# Reading a minibinder's interface with a DUF309 protein

One phenylalanine stands out on the target, a DUF309 domain-containing protein from Macrococcus armenti: both helices of our 66-residue starting minibinder lean against it. What happens as we change the binder around it?

Target: MKNTLLLFVHYFENKRDYFECHEIMEDSWKCKAHYTKQDFEVVLILFATGLYHLRRNNITGAIRTLRKAQFTLRQIDLSPYHQFIDIHHLDSTLSSLIESEQYRQITFPLKSEMRALFNEQYGTHSDEINDEIIHKHVRRDRTQIINARLKALNDKKPVHKSPDKCHHCNKRQ

Starting binder: DDRRRLEEEIEILEALQDLKFRFFMNWLDNDDDDDSDERFNAMSFLFDILYDAFLREIERRRRRRQ

This is the structural model for those sequences.
Amino acid sequence: MKNTLLLFVHYFENKRDYFECHEIMEDSWKCKAHYTKQDFEVVLILFATGLYHLRRNNITGAIRTLRKAQFTLRQIDLSPYHQFIDIHHLDSTLSSLIESEQYRQITFPLKSEMRALFNEQYGTHSDEINDEIIHKHVRRDRTQIINARLKALNDKKPVHKSPDKCHHCNKRQ
Amino acid sequence: DDRRRLEEEIEILEALQDLKFRFFMNWLDNDDDDDSDERFNAMSFLFDILYDAFLREIERRRRRRQ
């Protein structure tokens, strides 16, 4: 749980890659012997997904998702998680996002000991960011890219004239 | 041009991400039964394979450009 949580927070705060947040936590959740729709991992998945939707201006999808996250959070016994996460702050953050319906960059509410472990493991070193192959698109301002694509779709004009099929085939193999 | 191809790759990745999120949310909202869970697991696995293959191809193209 601890290492997965820190990795999730790294993608949540440093990378701002909410899809990878979903994948990290889904993998941890599915590895459990008895996973359910009422697990804490589901709350984190939905929290990240809600932010993904807010950033892409899908307000209806975001609010539906964030409300489900908050409902789930309030239904489970959170005693094991109080050491790591400020649950009250997580709940109030969800309420704030639902009420404002606006994307903002969120600092994940880690308790002091976990925040210290996070900083030790994922602290910033300027030299360390040169290898970006797996998450190169995360480093770009995805909000600008998303907005440009929404504008292109609304204008009903081809933004890219390259054949779409070339993007997902390995013709060179 | 290379910037245009990058933008198209990002667009496809984001469309796949949107699909995964819709699929997950729809499954969460449905009643649990054995067939629904099996379909969710099968579709999630196929998505993971497709998404990973596409991401590896993007990474391979970028390595050659560097």

Every structure and binding effect here is computed, and none is measured. Mutations are always in the binder, and each mutant is built on the best design so far.

## 1. K20R, D29S, R62A

Binder K20 lies against that phenylalanine, target F19, and nearby H22, and forms salt bridges with target E23 and E26. Binder D29 pairs with target R64 and K68; binder R62 has no steady partner. Does predicted binding survive these mutations intact?

Result: No, it weakens greatly, and no reliable pose emerges. Disturbed salt bridges may be responsible, but we cannot separate the mutations.

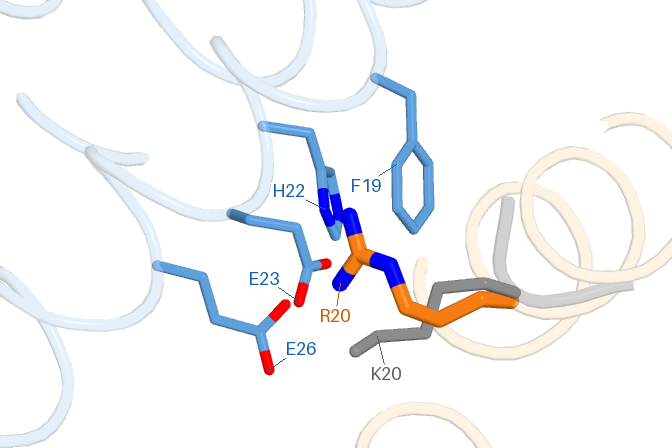
K20R laid onto the earlier pose, with the old side chain gray, the new one orange, and target F19, H22, E23 and E26 blue. Only one of the repeated predictions is pictured each time, with dashes for its possible hydrogen bonds; only those that persist from model to model count as bonds in the text.

## 2. L28Q, F47E

Binder L28 nestles against target K37, V42 and L46, while binder F47 touches target F19. Would we expect this mutant to bind less well than the starting design?

Result: Yes, far weaker binding is predicted, with no dependable placement. Making both hydrophobic contacts polar is a plausible cause.

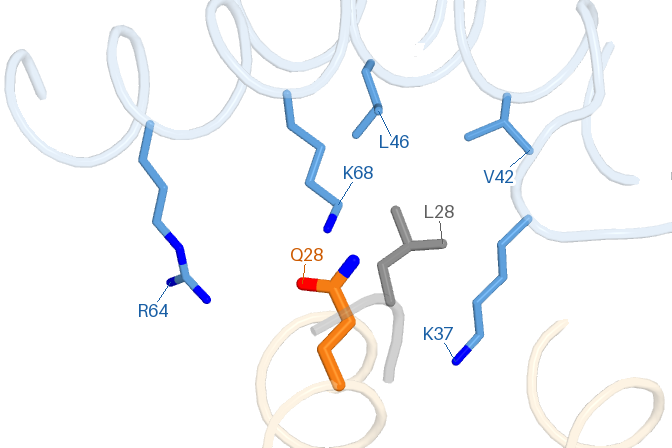
L28Q laid onto the earlier pose, near target K37, V42 and L46.

## 3. E8D, E14K

Binder E8 has no regular contact. Binder E14 pairs with target R56 and R142 and makes a backbone hydrogen bond with target Y52. Do these mutations do anything to predicted binding?

Result: Not really, and neither is kept. Binder K14 rests against target R56 despite their like charges. The pose shifts, and new contacts, including binder I49 with target I146, may compensate.

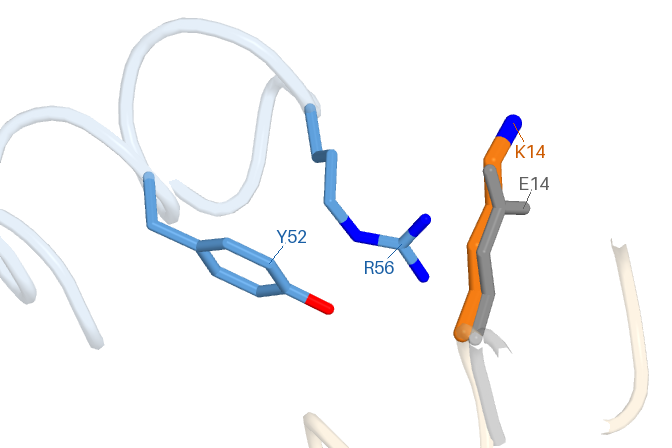
E14K beside target Y52 and R56.

## 4. R4N, E14D, Q17Y

Binder Q17 touches target F19 and Y52 and hydrogen-bonds to Y52 and R142. Binder E14 holds the target arginines, while binder R4 is free. Is modelled binding preserved?

Result: No, it is reduced. Binder D14 keeps target R56, and binder Y17 hydrogen-bonds to target H22 and T49, but binder K20 and F21 leave target F19. The larger ring may displace its neighbours.

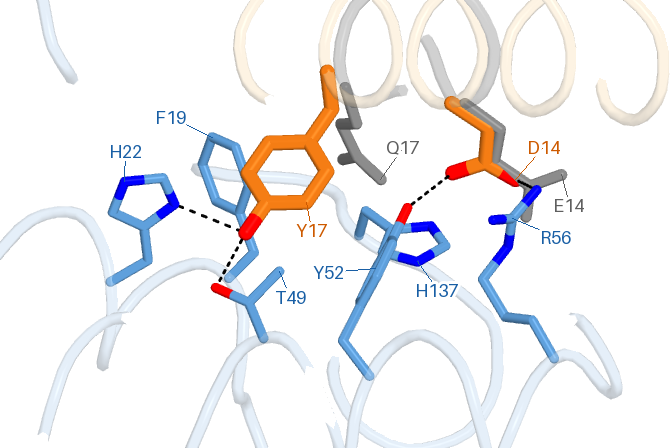
Q17Y and E14D among target F19, H22, T49, Y52 and R56.

## 5. E7L, Q17N, F24H

Binder F24 sits against target W29 and I45, binder Q17 bonds to target Y52, and binder E7 lacks a partner. Does this mutant retain less predicted affinity than the starting design?

Result: Yes, far less, and its pose is uncertain. A shorter amide at 17 or a more polar ring at 24 could each contribute.

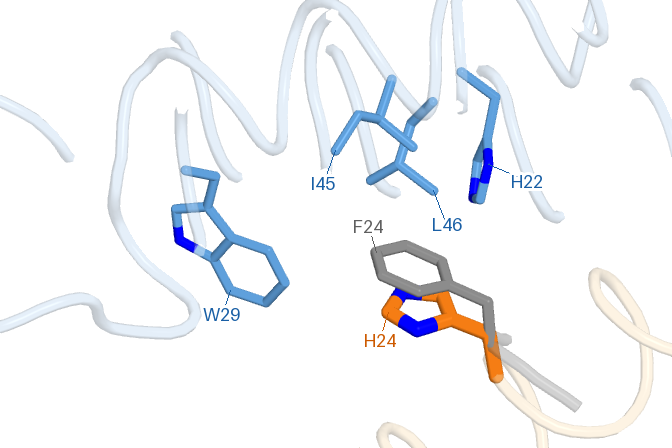
F24H laid onto the earlier pose, near target H22, W29 and I45.

## 6. M25H, E57Y

Binder M25 lies along target R64 and K68; binder E57 makes no lasting contact. Does computed binding come through intact?

Result: Yes, about unchanged, so the starting design stays. Binder H25 hydrogen-bonds to target R64, suggesting that this position accepts polar groups too.

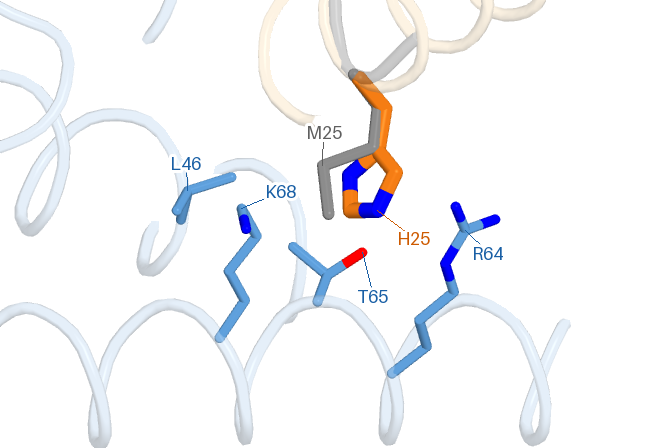
M25H beside target R64, T65 and K68.

## 7. M25F, W27Y

Binder M25, against target R64 and K68, now changes alongside binder W27, which touches target W29 and K37. Is weaker binding expected?

Result: No, better binding is predicted, and both mutations carry forward. Binder Y27 keeps the tryptophan's contacts, and binder F25 adds target T65. In the shifted pose, binder L13 and L55 reach target I134 and H137, respectively. Broader packing may explain the gain, though neither mutation earns the credit alone.

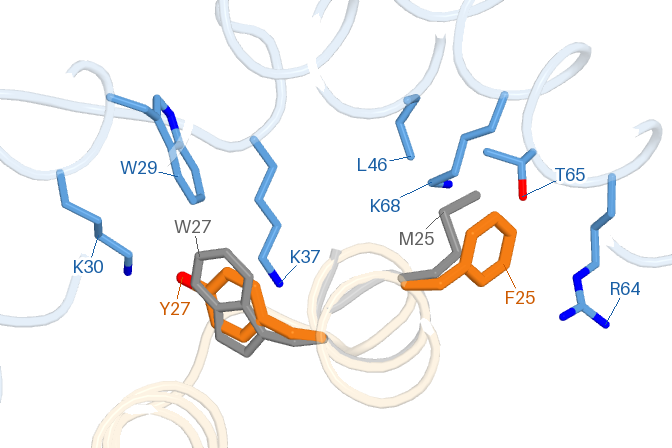
W27Y and M25F with target W29, K37, R64, T65 and K68.

## 8. Q17Y, Y51F

Binder Q17 still hydrogen-bonds to target Y52, and binder Y51 touches target F19 and H137. Does this pair alter predicted binding at all?

Result: Yes, it weakens it. Binder Y17 lacks that hydrogen bond, and binder F51 loses target H137. Binder K20 and F21 again leave target F19, consistent with crowding at 17.

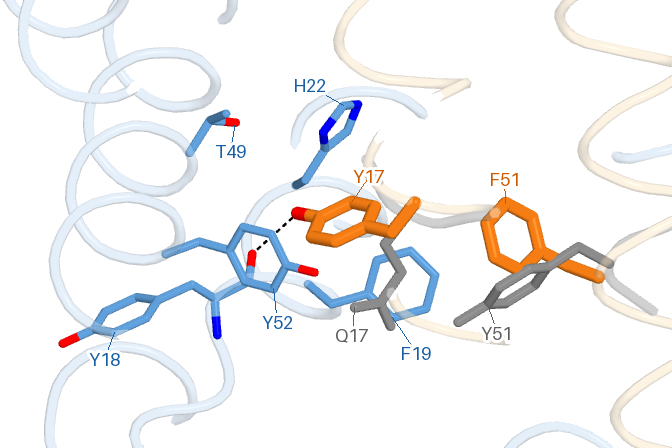
Q17Y and Y51F near target F19, H22 and Y52.

## 9. F21T, E38D, N41Q

Binder F21 sits among target F19, H22, T49, Y52 and H53. Binder E38 grazes target L153 and K156, and binder N41 meets target A152 and L153. Is predicted binding preserved?

Result: Yes, essentially, though nothing is adopted. Binder T21 keeps target F19, T49 and Y52 and hydrogen-bonds to H53, while binder Q41 bonds to target Y35. In this combination, the ring at 21 appears dispensable.

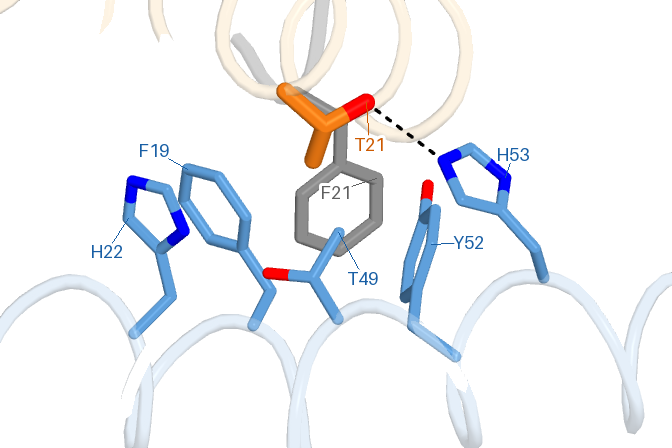
F21T among target F19, H22, T49, Y52 and H53.

## 10. L28A, N41S, R56F

Binder L28 contacts target K37, V42, L46 and K68. Binder N41 touches target A152 and L153, while the binder's own R56 is unengaged. Is less affinity expected than for the best design so far?

Result: Yes, much less is expected, and no convincing pose forms. Both replacements of binder L28 accompany large losses, suggesting that its hydrophobic bulk matters, although neither is tested alone.

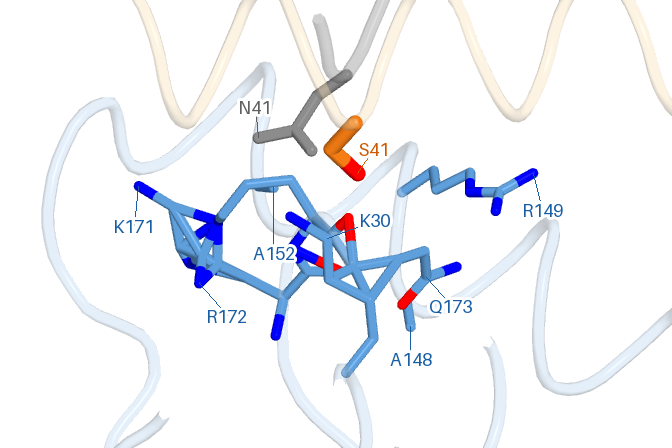
N41S laid onto the earlier pose, near target K30, R149 and A152.

## 11. Q17Y, F45L

Binder Q17 lies against target F19 and Y52, and binder F45 against target L150. Does modelled binding survive intact?

Result: No, it weakens. Binder Y17 hydrogen-bonds to target T49 instead of Y52, binder L45 finds no steady partner, and binder F21 leaves target F19. The same loss with different companion mutations points toward Q17Y.

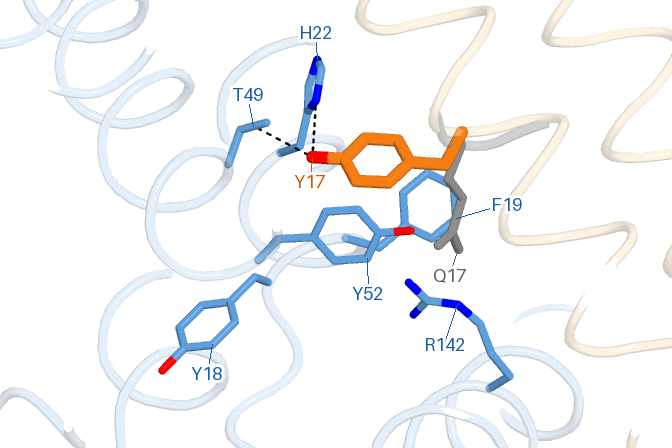
Q17Y beside target F19, H22, T49 and Y52.

## 12. Q17F, Y51F

Binder Q17 and Y51 both touch target F19, and both now become phenylalanine. Is this mutant expected to bind less well than the best design so far?

Result: Yes, weaker binding is predicted. Binder F17 meets target F19, H22 and Y52 without hydrogen bonding, and binder K20 and F21 lose target F19. Dropping the hydroxyl brings no rescue, so the ring itself seems the trouble.

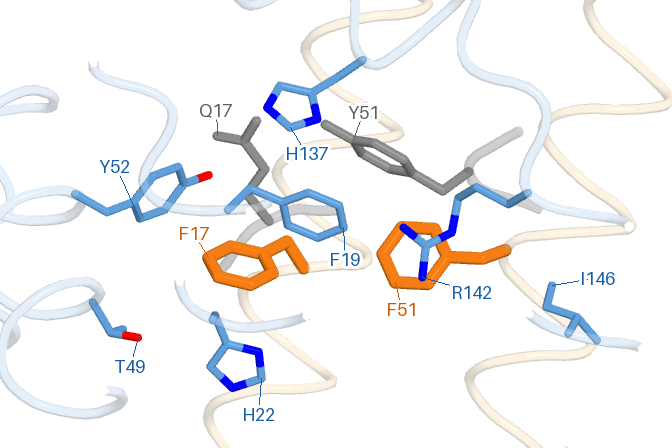
Q17F and Y51F with target F19, H22, Y52 and H137.

## 13. E38Y, F40L

Binder E38 only brushes target L153 and K156, while binder F40 rests on target K30. Do these mutations do anything to computed binding?

Result: Not really, so neither is retained. Binder Y38 settles against target L153 and binder L40 against target W29, apparently an even exchange of packing.

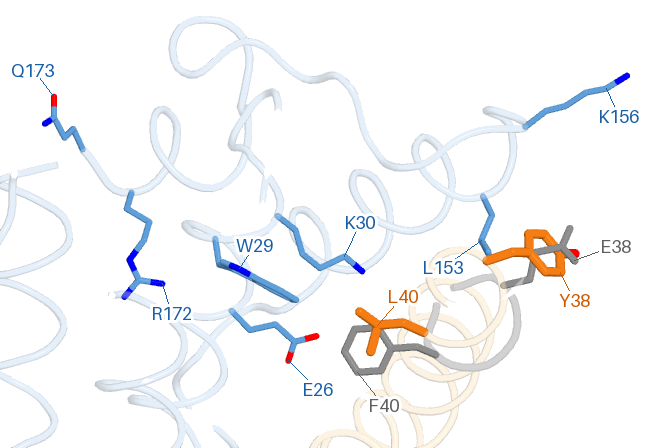
F40L and E38Y near target W29, K30, L153 and K156.

## 14. D18L, F24N, F25H

Binder D18 pairs with target R56. Binder F24 contacts target H22, E26, W29 and I45, and binder F25 covers target R64, T65 and K68. Is predicted binding preserved here?

Result: No, it is sharply reduced. Binder L18 trades the salt bridge for contact with target Y52, binder N24 only bonds to target H22, and binder H25 keeps just target T65. Since mutant 6 tolerates histidine at 25, suspicion falls more on 24 and 18.

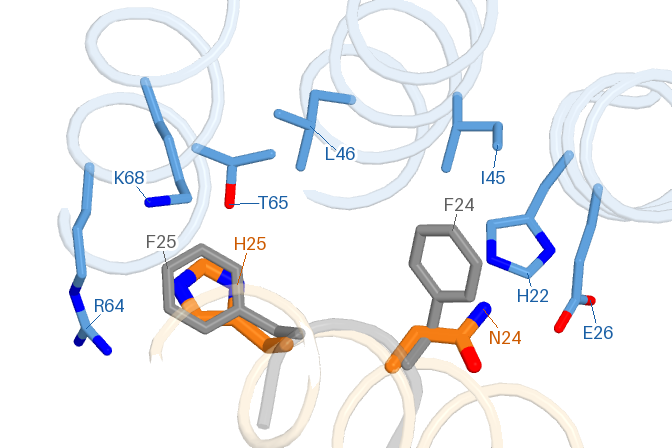
F24N and F25H with target H22, I45, R64 and T65.

## 15. Q17Y, F25M, E38A

Binder Q17 bonds to target Y52, binder F25 spans target R64, T65 and K68, and binder E38 skims the surface. Does this mutant retain less modelled affinity?

Result: Yes, far less. Binder Y17 bonds to target H22 and T49 as binder F21 loses target F19 and Y52. Binder M25 misses target T65, and binder A38 is unengaged. Reverting 25 may compound the crowding at 17.

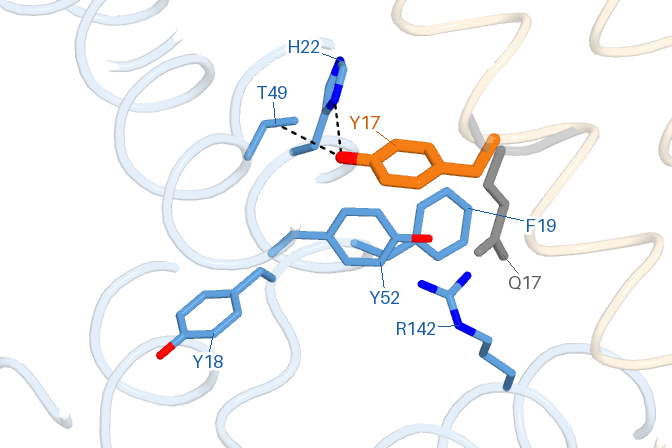
Q17Y among target F19, H22, T49 and Y52.

## 16. E14H, F25E, F40Y

Binder E14 pairs with target R56, binder F25 lies across target R64, T65 and K68, and binder F40 touches target K30. Does predicted binding survive all three mutations?

Result: Yes, and it improves, so all three carry forward. Binder E25 forms a salt bridge with target R64 and a hydrogen bond with T65. Binder H14 hydrogen-bonds to target R56, and binder Y40 to target E26. An acid plausibly suits the basic patch, and tyrosine adds a hydroxyl while keeping a ring, but their separate contributions are unknown.

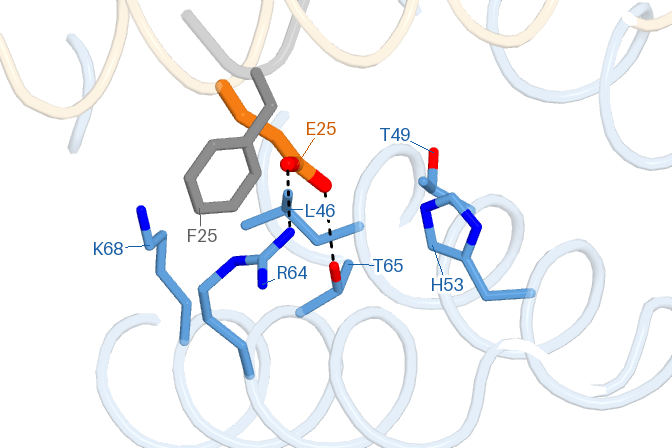
F25E beside target R64, T65 and K68.

## 17. N41H, E59M

Binder N41 now hydrogen-bonds to target K30, and binder E59 touches target V138. Is weaker binding expected than for the best design so far?

Result: Yes, weaker binding is predicted. Binder M59 keeps target V138, and binder H41 bonds to target Y35 while resting against K30. Binder Y27 and D37 lose their polar links to that lysine, so histidine may disrupt the network around it.

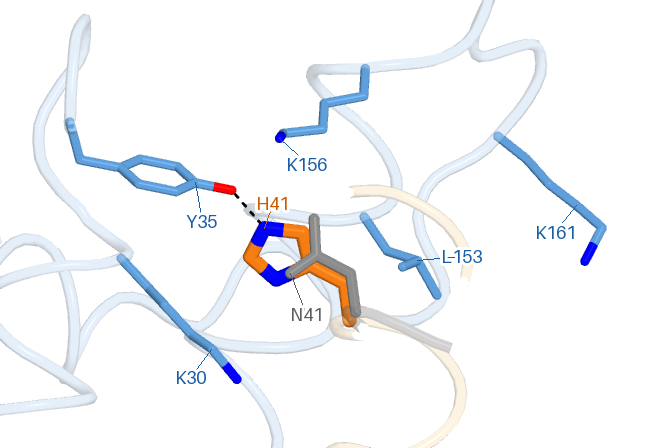
N41H near target K30 and Y35.

## 18. F24I, L55F, R62Q

Binder F24 meets target H22, E26, W29 and I45. Binder L55 touches target H137 and V138, and binder R62 now bonds to target H135. Do these mutations change predicted binding at all?

Result: Not really, and they are set aside. Binder I24 scarcely reaches the ring's former partners. The pose shifts, bringing binder F55 to target R142, I145 and I146, and binder Q62 to target R149, which may offset the loss.

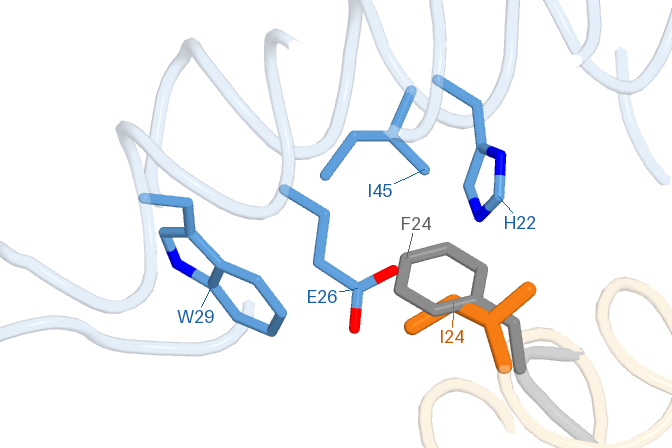
F24I among target H22, E26, W29 and I45.

## What does this target want from a binder?

The best design overall is mutant 16, predicted to bind far better than the start. It carries E14H, M25E, W27Y and F40Y.

Final binder: DDRRRLEEEIEILHALQDLKFRFFENYLDNDDDDDSDERYNAMSFLFDILYDAFLREIERRRRRRQ

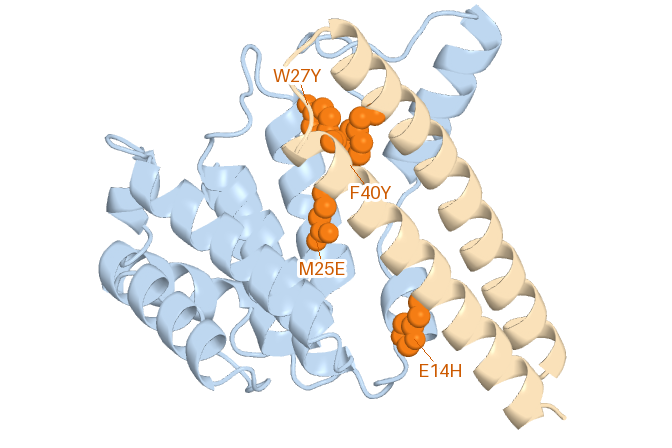
The final complex, with the target pale blue, the binder pale orange, and side chains that differ from the start as orange spheres.

The predictions favor a first helix with glutamine at 17, hydrogen-bonded to target Y52 and leaving room for binder K20 and F21 against target F19. They favor substantial hydrophobic side chains at 24 and 28, facing target W29, V42, I45 and L46. Threonine at 21 and isoleucine at 24 are tolerated in the combinations tried.

Around this core, they favor histidine at 14 for target R56, glutamate at 25 for target R64 and T65, and tyrosines at 27 and 40. On the second helix, binder D37 and N41 hold target K30, while binder F47 and Y51 cover target F19.

They disfavor aromatic rings at 17, polar replacements at 24, and small or polar ones at 28, and suggest caution in disturbing the salt bridges of binder K20 and D29 or the network around target K30. Because every mutant combines mutations, each of these preferences remains an inference.